Student: How does a nanobody grip a small protein surface where greasy side chains lie right beside charged and polar ones?

Tutor: It has to cover the hydrocarbon without stranding polar groups away from water. Here the target is an acyl carrier protein from Actinomycetes, and the site is mostly helical, with a short stretch of loop. Every structure and binding effect we discuss is computed, not measured.

Student: The target sequence is: MSEEQWSAAFREILIRHLPMAEAMVEPDAALAGLGLDSLGTVNLVLELEDSLGVSIPDELLVRETFLSAATLWTAVSGLLMEPGHT

The starting nanobody is: QVQLQESGGGLVQPGGSLRLSCAASGSFSGSVDKGWYRQAPGKQREPVAISLSDGRTNYAEPVKGRFTISRDNAQNKVYLQMNSLKPEDTAVYYCWLFDVDLGTLSWGQGTQVTVSS

Here is the predicted structure of the unmutated complex.
């Protein structure tokens, strides 16, 4: 999957888990302000891992990662770029 | 980081019952949401039950009325009572914990539940 395909897939997955989001999510918008709660975070992680083929390590499952679409994409895209990405 | 360990899985006949247990250890606040998800062979992982720190619970439709999530705050455990088990409940069951104050998410290693005659 190309970076453009990964980015598109990521955005489609993300918006499904944001009940207060409209058709677009601003990169810096606070995800909590768009309705992301604990269950939403769990479901988002599961779908990101399953759809993008990543395994998000425990050290990234922290508040800073889920602040915005941009911070979450930074974490996920970093995993996709690693040697031996699974 | 919080470590989670599930137990209580096993082989059971259709219509039977099992109680899963999830023990939490490590550093976490008193405000935690907990839950269970499962993964059946060849399927995506799906949520099963959630217990919010404010006392609310929610269940996935296939398990409503059959499964009950509960807590033991004194022992830092969460339970999943599974009644009227069906073959389609066969899966690895994972617990999770979300520390509401720290914003951290933790997963268990999973326990196998097999429902077969």
């Amino acid at each position: 999957m190309s970076e453009e395909q990964w980015s598109a897939a990521f955005r489609e997955i993300l918006i499904r888990h944001l009940p207060m989001a409209e058709a677009m999510v601003e990169p810096d918008a606070a995800l909590a302000g768009l309705g992301l709660d604990s269950l939403g975070t769990v479901n988002l992680v599961l779908e990101l891992e399953d759809s993008l083929g990543v395994s998000i390590p425990d050290e990234l499952l922290v508040r800073e990662t889920f602040l915005s679409a941009a911070t979450l994409w930074t974490a996920v895209s970093g995993l996709l770029m690693e040697p031996g990405h699974t | 980081q919080v470590q989670l360990q599930e137990s209580g899985g096993g082989l059971v006949q259709p219509g039977g019952s099992l109680r899963l247990s999830c023990a939490a250890s490590g550093s976490f606040s008193g405000s935690v949401d907990k839950g269970w998800y499962r993964q059946a062979p060849g399927k995506q992982r799906e949520p099963v039950a959630i217990s919010l720190s404010d006392g609310r619970t929610n269940y996935a439709e296939p398990v409503k009325g059959r499964f009950t999530i509960s807590r033991d705050n004194a022992q830092n455990k969460v339970y999943l009572q599974m009644n009227s088990l069906k073959p389609e409940d066969t899966a690895v069951y994972y617990c999770w914990l979300f520390d509401v104050d720290l914003g951290t998410l933790s997963w268990g290693q999973g326990t196998q539940v097999t429902v077969s005659s």

Numbering runs sequentially along each chain, with no antibody scheme. What touches what?

Tutor: The binder's D33, in CDR1, hydrogen-bonds to target S38, and I50, in CDR2, rests on L39. In CDR3, W96, F98 and L105 cover target S38, T41, V42, V45 and L61, while D101 through L105 run along the target's L61 to R63 loop. Framework Y37, R45 and W107 meet target L46, and R45 forms salt bridges with E49 and D50.

Student: Each step mutates the binder, starting from the best design so far. What does F98R do?

Tutor: Predicted affinity falls. The phenylalanine lies against target S38 and T41, whereas the arginine variant has no reliable pose. A flexible, charged chain is probably a poor substitute for a flat ring there.

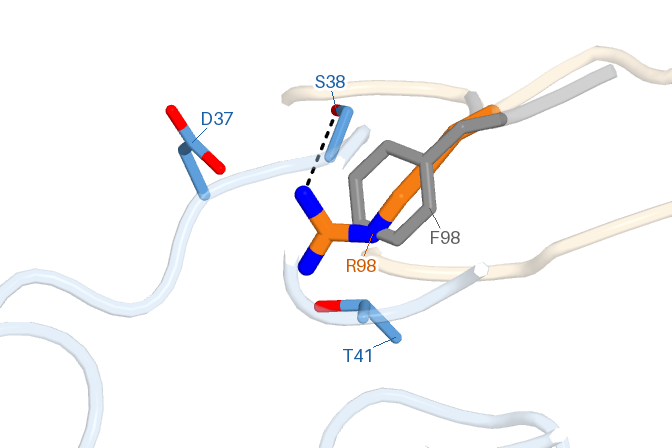
F98R near target D37, S38 and T41, with the old side chain gray, the new one orange and target residues blue. The close-ups each come from a single predicted structure, whose polar contacts are dashed; some don't hold up in repeat predictions, and the text doesn't count them.

Student: And L105Y?

Tutor: It gives a poorer predicted binder. The leucine nestles against target V42, V45 and L61, and its backbone hydrogen-bonds to that of L61. The variant cannot be placed with confidence, but tyrosine may be too bulky or polar for this greasy patch.

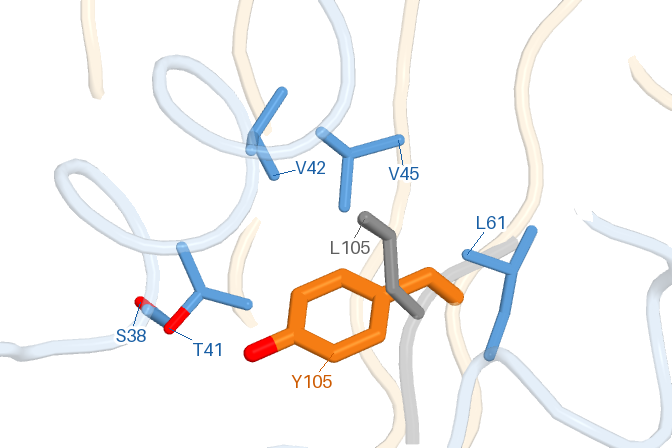
L105Y with target T41, V42, V45 and L61.

Student: What about F98R together with D101P?

Tutor: Predicted affinity decreases, and the pose is uncertain. Besides losing the ring at 98, this puts proline where the backbone hydrogen-bonds to target R63. Proline restricts backbone shape, though F98R is unfavorable alone, so its share is unclear.

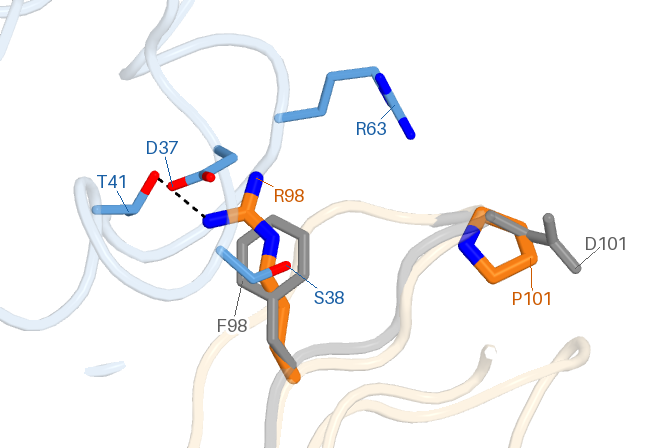
F98R and D101P with target S38, T41 and R63.

Student: How do K34R and F98Y fare?

Tutor: Predicted affinity rises, making this the best design so far. Position 34, in CDR1, has no steady target contact with either residue. Tyrosine keeps a ring against target S38, though the T41 contact drops out. The contacts don't explain the gain, and neither mutation can take sole credit.

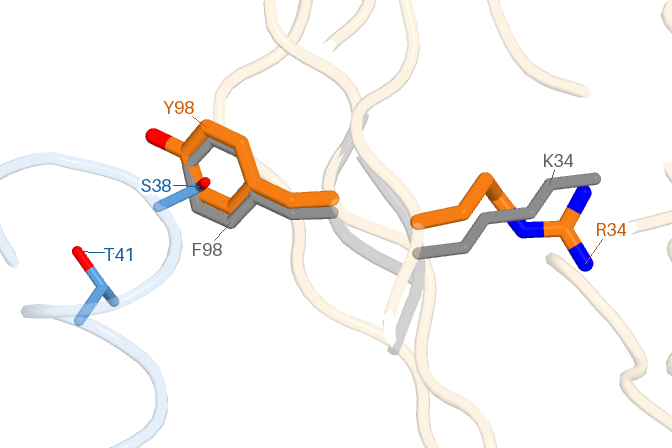
F98Y and K34R, with target S38 and T41.

Student: With those carried forward, what does Y98N do?

Tutor: Predicted affinity falls sharply, and no dependable pose emerges. Asparagine is polar, like the tyrosine hydroxyl, but has no ring to lay over target S38. That suggests the broad surface matters more than polarity.

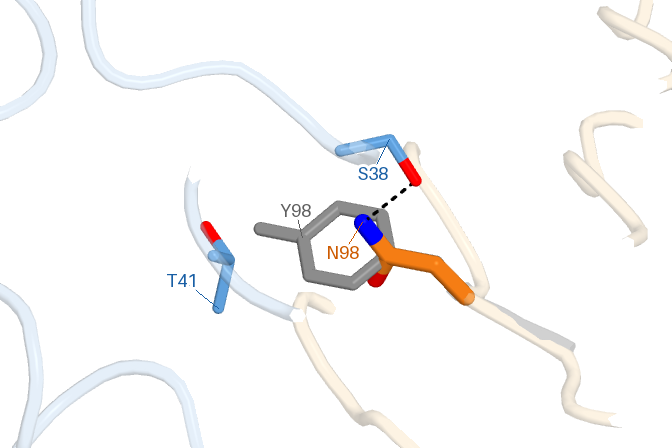
Y98N beside target S38 and T41.

Student: What happens with Y98V and V100K?

Tutor: The pair makes a poorer predicted binder. Valine still touches target S38, the lysine in CDR3 grazes S38 and R63, and binder L105 gains contact with L61. Losing the ring could be the cost, as could bringing a positive charge near R63.

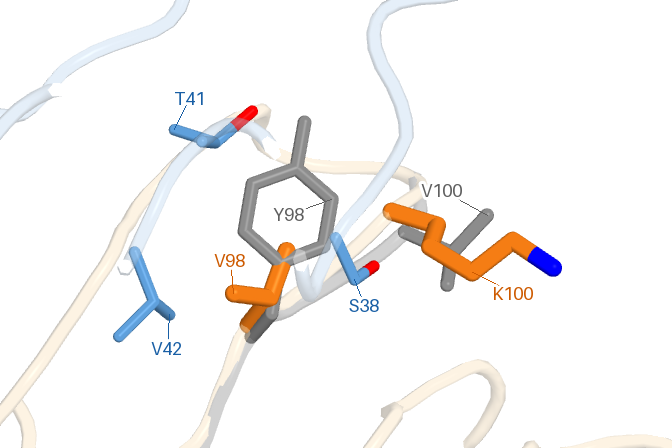
Y98V and V100K with target S38, T41 and V42.

Student: And D33V with L102A?

Tutor: Predicted affinity decreases greatly, leaving no trustworthy pose. Valine cannot make the aspartate's side-chain hydrogen bond to target S38. Binder L102, in CDR3, only brushes R63, so I suspect position 33, though the two aren't separated.

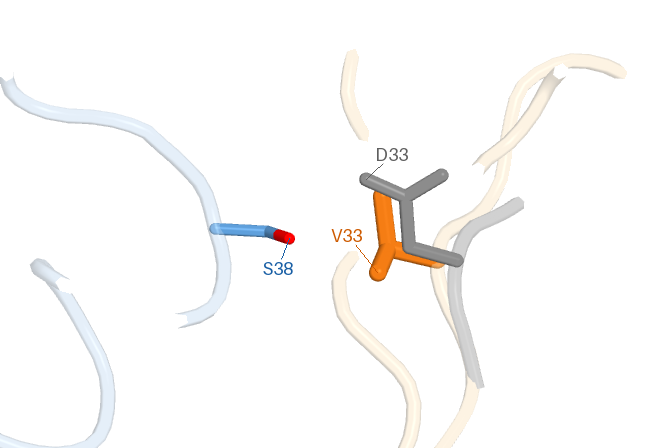
D33V near target S38, with the variant laid onto the earlier design's pose.

Student: What do Y98S and T104F give?

Tutor: A poorer predicted binder. Serine hydrogen-bonds to target S38 in place of the ring's packing. Threonine 104 sits against target V62, while phenylalanine only skims L61 and V62. Binder R45 gains packing on E49, but the new contacts apparently don't repay what is lost.

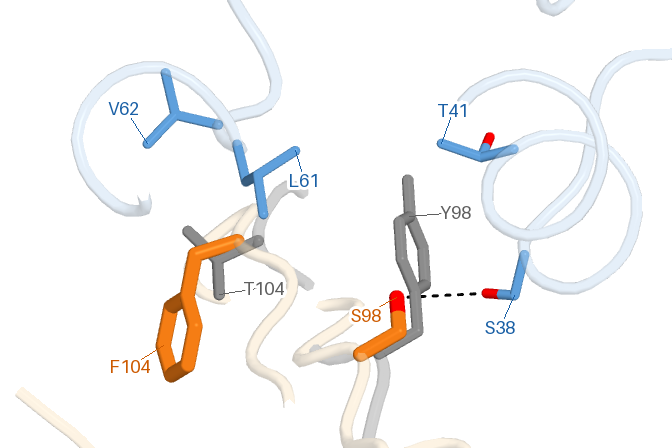
T104F and Y98S with target S38, T41, L61 and V62.

Student: How about D33N and L102I?

Tutor: Predicted affinity falls steeply, and the complex has no clear arrangement. Both mutations roughly preserve size. The hydrogen bond to target S38 may need a charged acceptor, or isoleucine's branching may disturb CDR3 near R63.

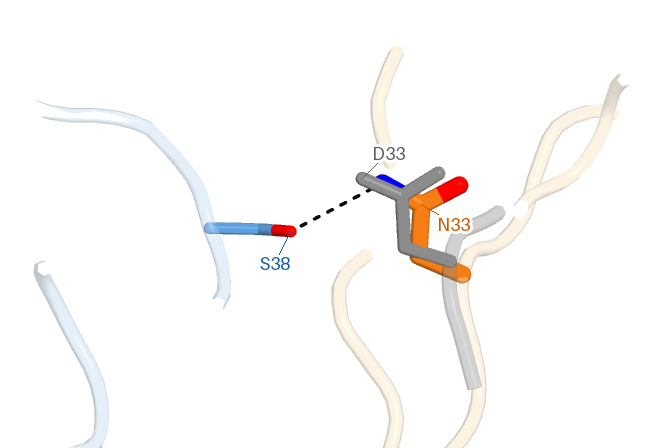
D33N beside target S38.

Student: What about Y98E with G103P?

Tutor: That is a much poorer predicted binder, without a reliable pose. Glutamate replaces the ring on target S38 with a charge. G103 makes a backbone-to-backbone hydrogen bond with target R63, and proline, being rigid and lacking an amide hydrogen, could upset that pairing.

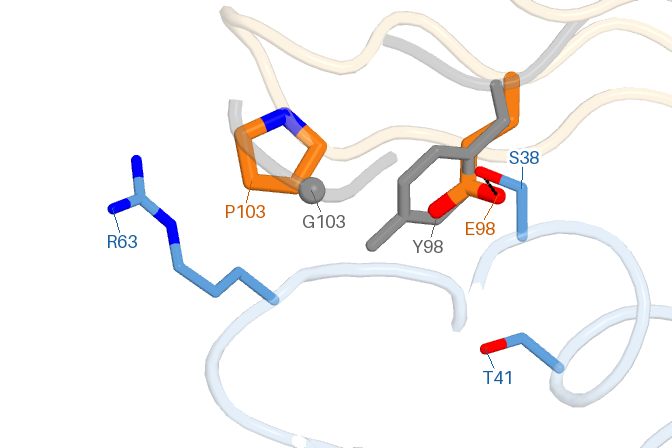
G103P and Y98E with target S38, T41 and R63.

Student: What does L105R do?

Tutor: Predicted affinity decreases sharply. In the best design so far, the leucine rests on target V42 and pairs its backbone with L61. The arginine variant's pose is unresolved, but burying a charge among those hydrocarbons would likely be costly.

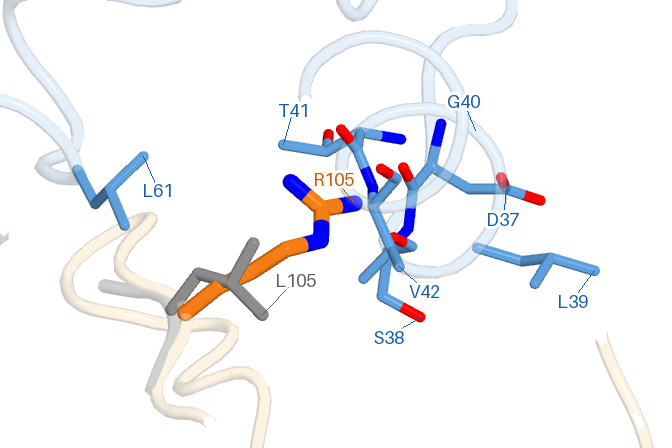
L105R near target T41, V42 and L61, with the variant laid onto the earlier design's pose.

Student: And N58G with V100L?

Tutor: Predicted affinity increases, so this becomes the best design so far. Position 58, in CDR2, has no persistent target contact before or after, and leucine at 100 grazes target R63 just as valine does. An effect on loop shape is possible, but the contacts offer no explanation.

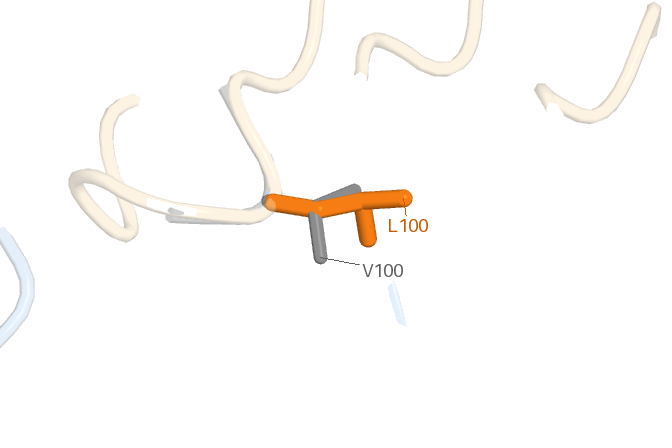
V100L, with no target residue close enough to be drawn.

Student: Building on that design, what about L52V and L105F?

Tutor: Predicted affinity falls a long way. Valine at 52, in CDR2, loses leucine's light touch on target S38. Phenylalanine keeps the backbone bond to L61 and reaches T41, V45, L61 and F66, but no longer packs on V42. Binder W96 also gains L39. The ring may shift the fit unfavorably, though L52V could contribute. A wider set of contacts need not mean a better design.

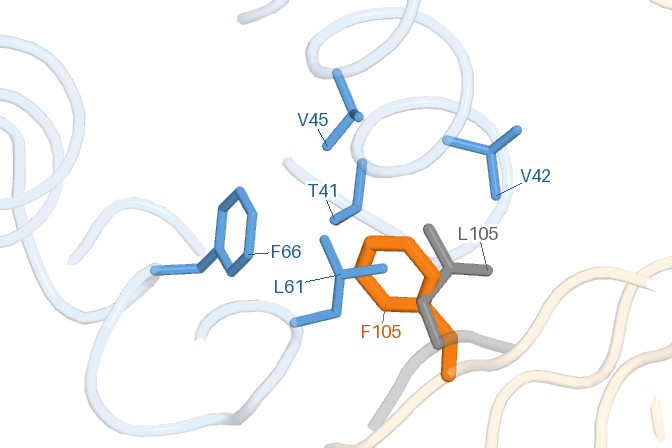
L105F with target T41, V42, V45, L61 and F66.

Student: How do Y98K and T104S turn out?

Tutor: They make a poorer predicted binder. Tyrosine by now covers both target S38 and T41, while lysine keeps only S38, which binder W96 also picks up. Serine lacks threonine's methyl group and trades packing on V62 for faint contacts along L61 to R63. Both mutations plausibly loosen the fit.

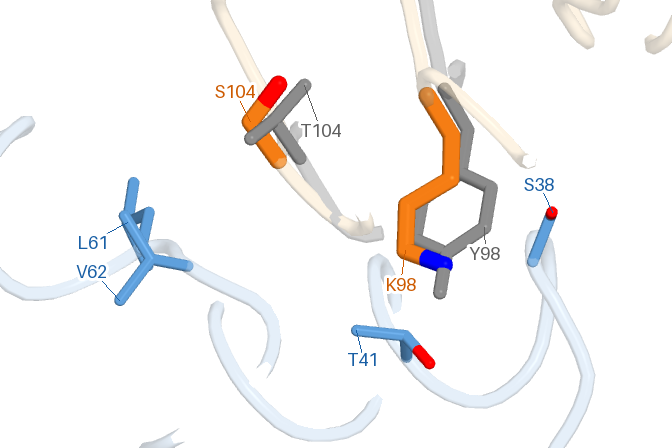
Y98K and T104S with target S38, T41, L61 and V62.

Student: And D33F with L105I?

Tutor: Predicted affinity decreases heavily, with no convincing pose. Phenylalanine cannot supply the hydrogen bond to target S38, and isoleucine branches closer to the backbone than leucine, which may alter its fit on V42. Either could be responsible.

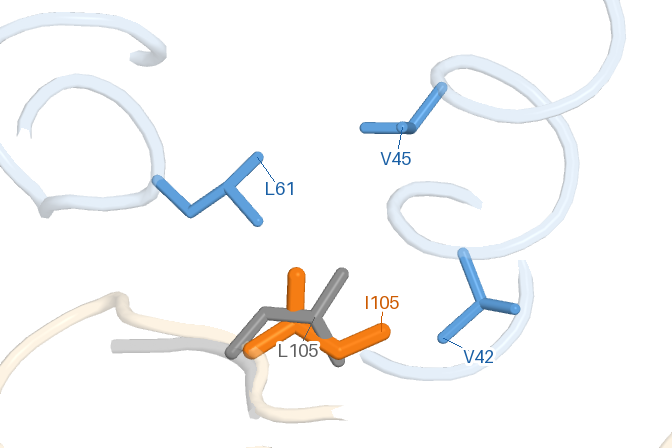
L105I near target V42, V45 and L61, with the variant laid onto the earlier design's pose.

Student: What comes of L52Q and G103F?

Tutor: Predicted affinity falls. Phenylalanine keeps the backbone bond to target R63 and adds packing against it. However, glutamine has no steady contact where leucine brushed S38, and binder I50 loses L39. Weaker contact from CDR2 may outweigh the addition, or position 103 may prefer glycine.

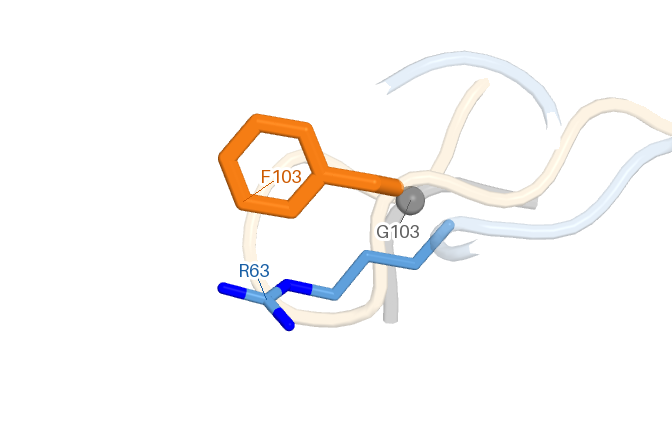
G103F beside target R63.

Student: What about G103E alone?

Tutor: It is a poorer predicted binder. Glutamate retains the backbone bond, packs against target R63 and forms a salt bridge with it, so the contacts don't account for the loss. Perhaps glycine allows a backbone shape that other residues adopt less easily.

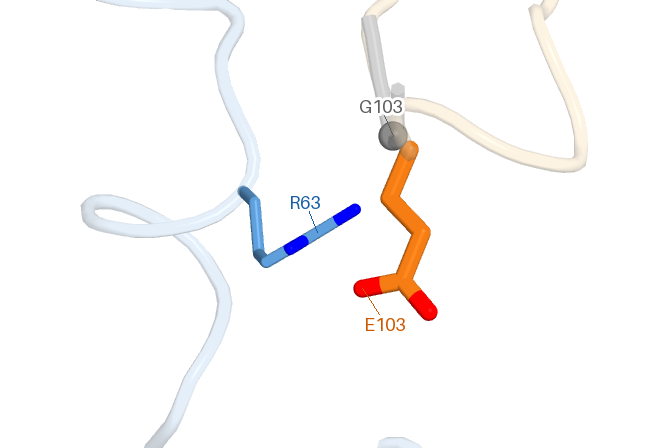
G103E beside target R63.

Student: And Y98S with G103R?

Tutor: Predicted affinity falls markedly, and the pose is in doubt. Serine gives up the ring over target S38 and T41, while arginine replaces glycine and brings a like charge next to R63. Both could hurt.

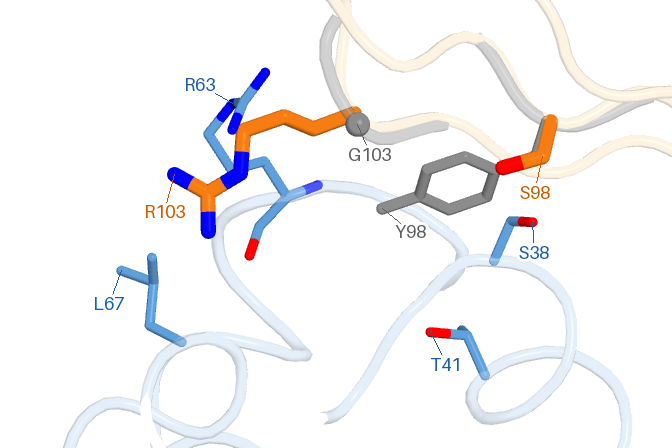
G103R and Y98S near target S38, T41, R63 and L67, with the variant laid onto the earlier design's pose.

Student: What does L52Y do?

Tutor: Predicted affinity rises, and the mutation is kept. Leucine only brushes target S38, while tyrosine lightly touches both S38 and L39. The larger ring may cover this edge of the site better. That fits the loss of contact with valine and glutamine, though such light contacts make it a tentative explanation.

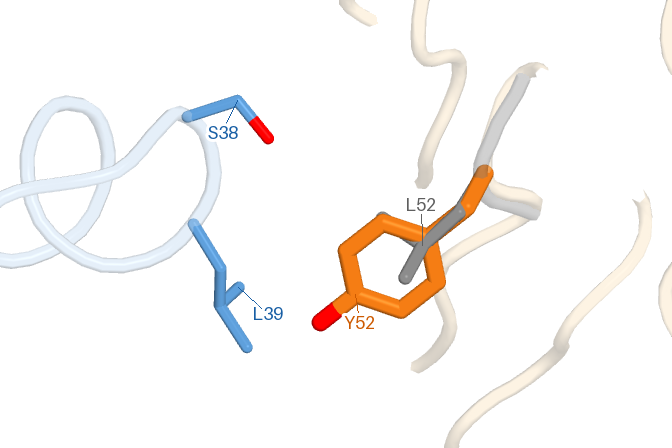
L52Y with target S38 and L39.

Student: Which design comes out best overall?

Tutor: That last one, carrying K34R, L52Y, N58G, F98Y and V100L. It is a far better predicted binder than the start, with a confidently modelled interface in which L100 also makes a backbone hydrogen bond to target R63.

Its sequence is: QVQLQESGGGLVQPGGSLRLSCAASGSFSGSVDRGWYRQAPGKQREPVAISYSDGRTGYAEPVKGRFTISRDNAQNKVYLQMNSLKPEDTAVYYCWLYDLDLGTLSWGQGTQVTVSS

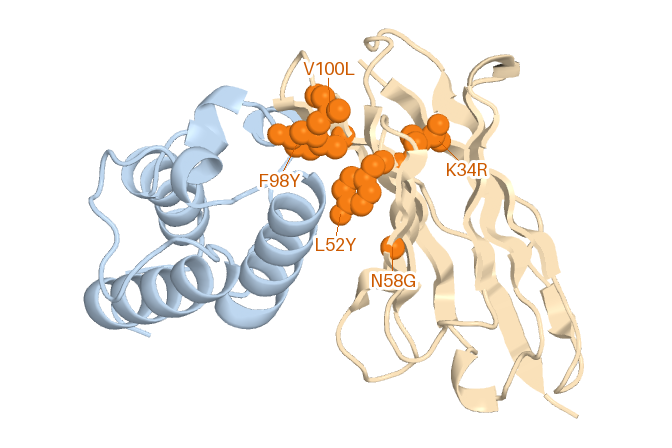
The final complex, with the target pale blue, the binder pale orange and side chains that differ from the start as orange spheres.

Student: So what does this target want from a binder?

Tutor: Around target S38, T41 and L39, the predictions favor an aromatic ring at binder position 98, tyrosine at 52 and aspartate at 33, although D33 is only ever changed alongside another residue. On the hydrophobic patch around target V42 they favor leucine at 105. Along target L61 to R63 they favor backbone hydrogen bonds, with glycine at 103 and, less certainly, threonine at 104. Binder Y37, I50, W96 and W107 supply further packing, and R45 pairs with target E49 and D50, but none of these is varied.

The predictions argue against small or charged residues at 98, aromatic or charged ones at 105, and giving up the glycine at 103, even for a salt bridge.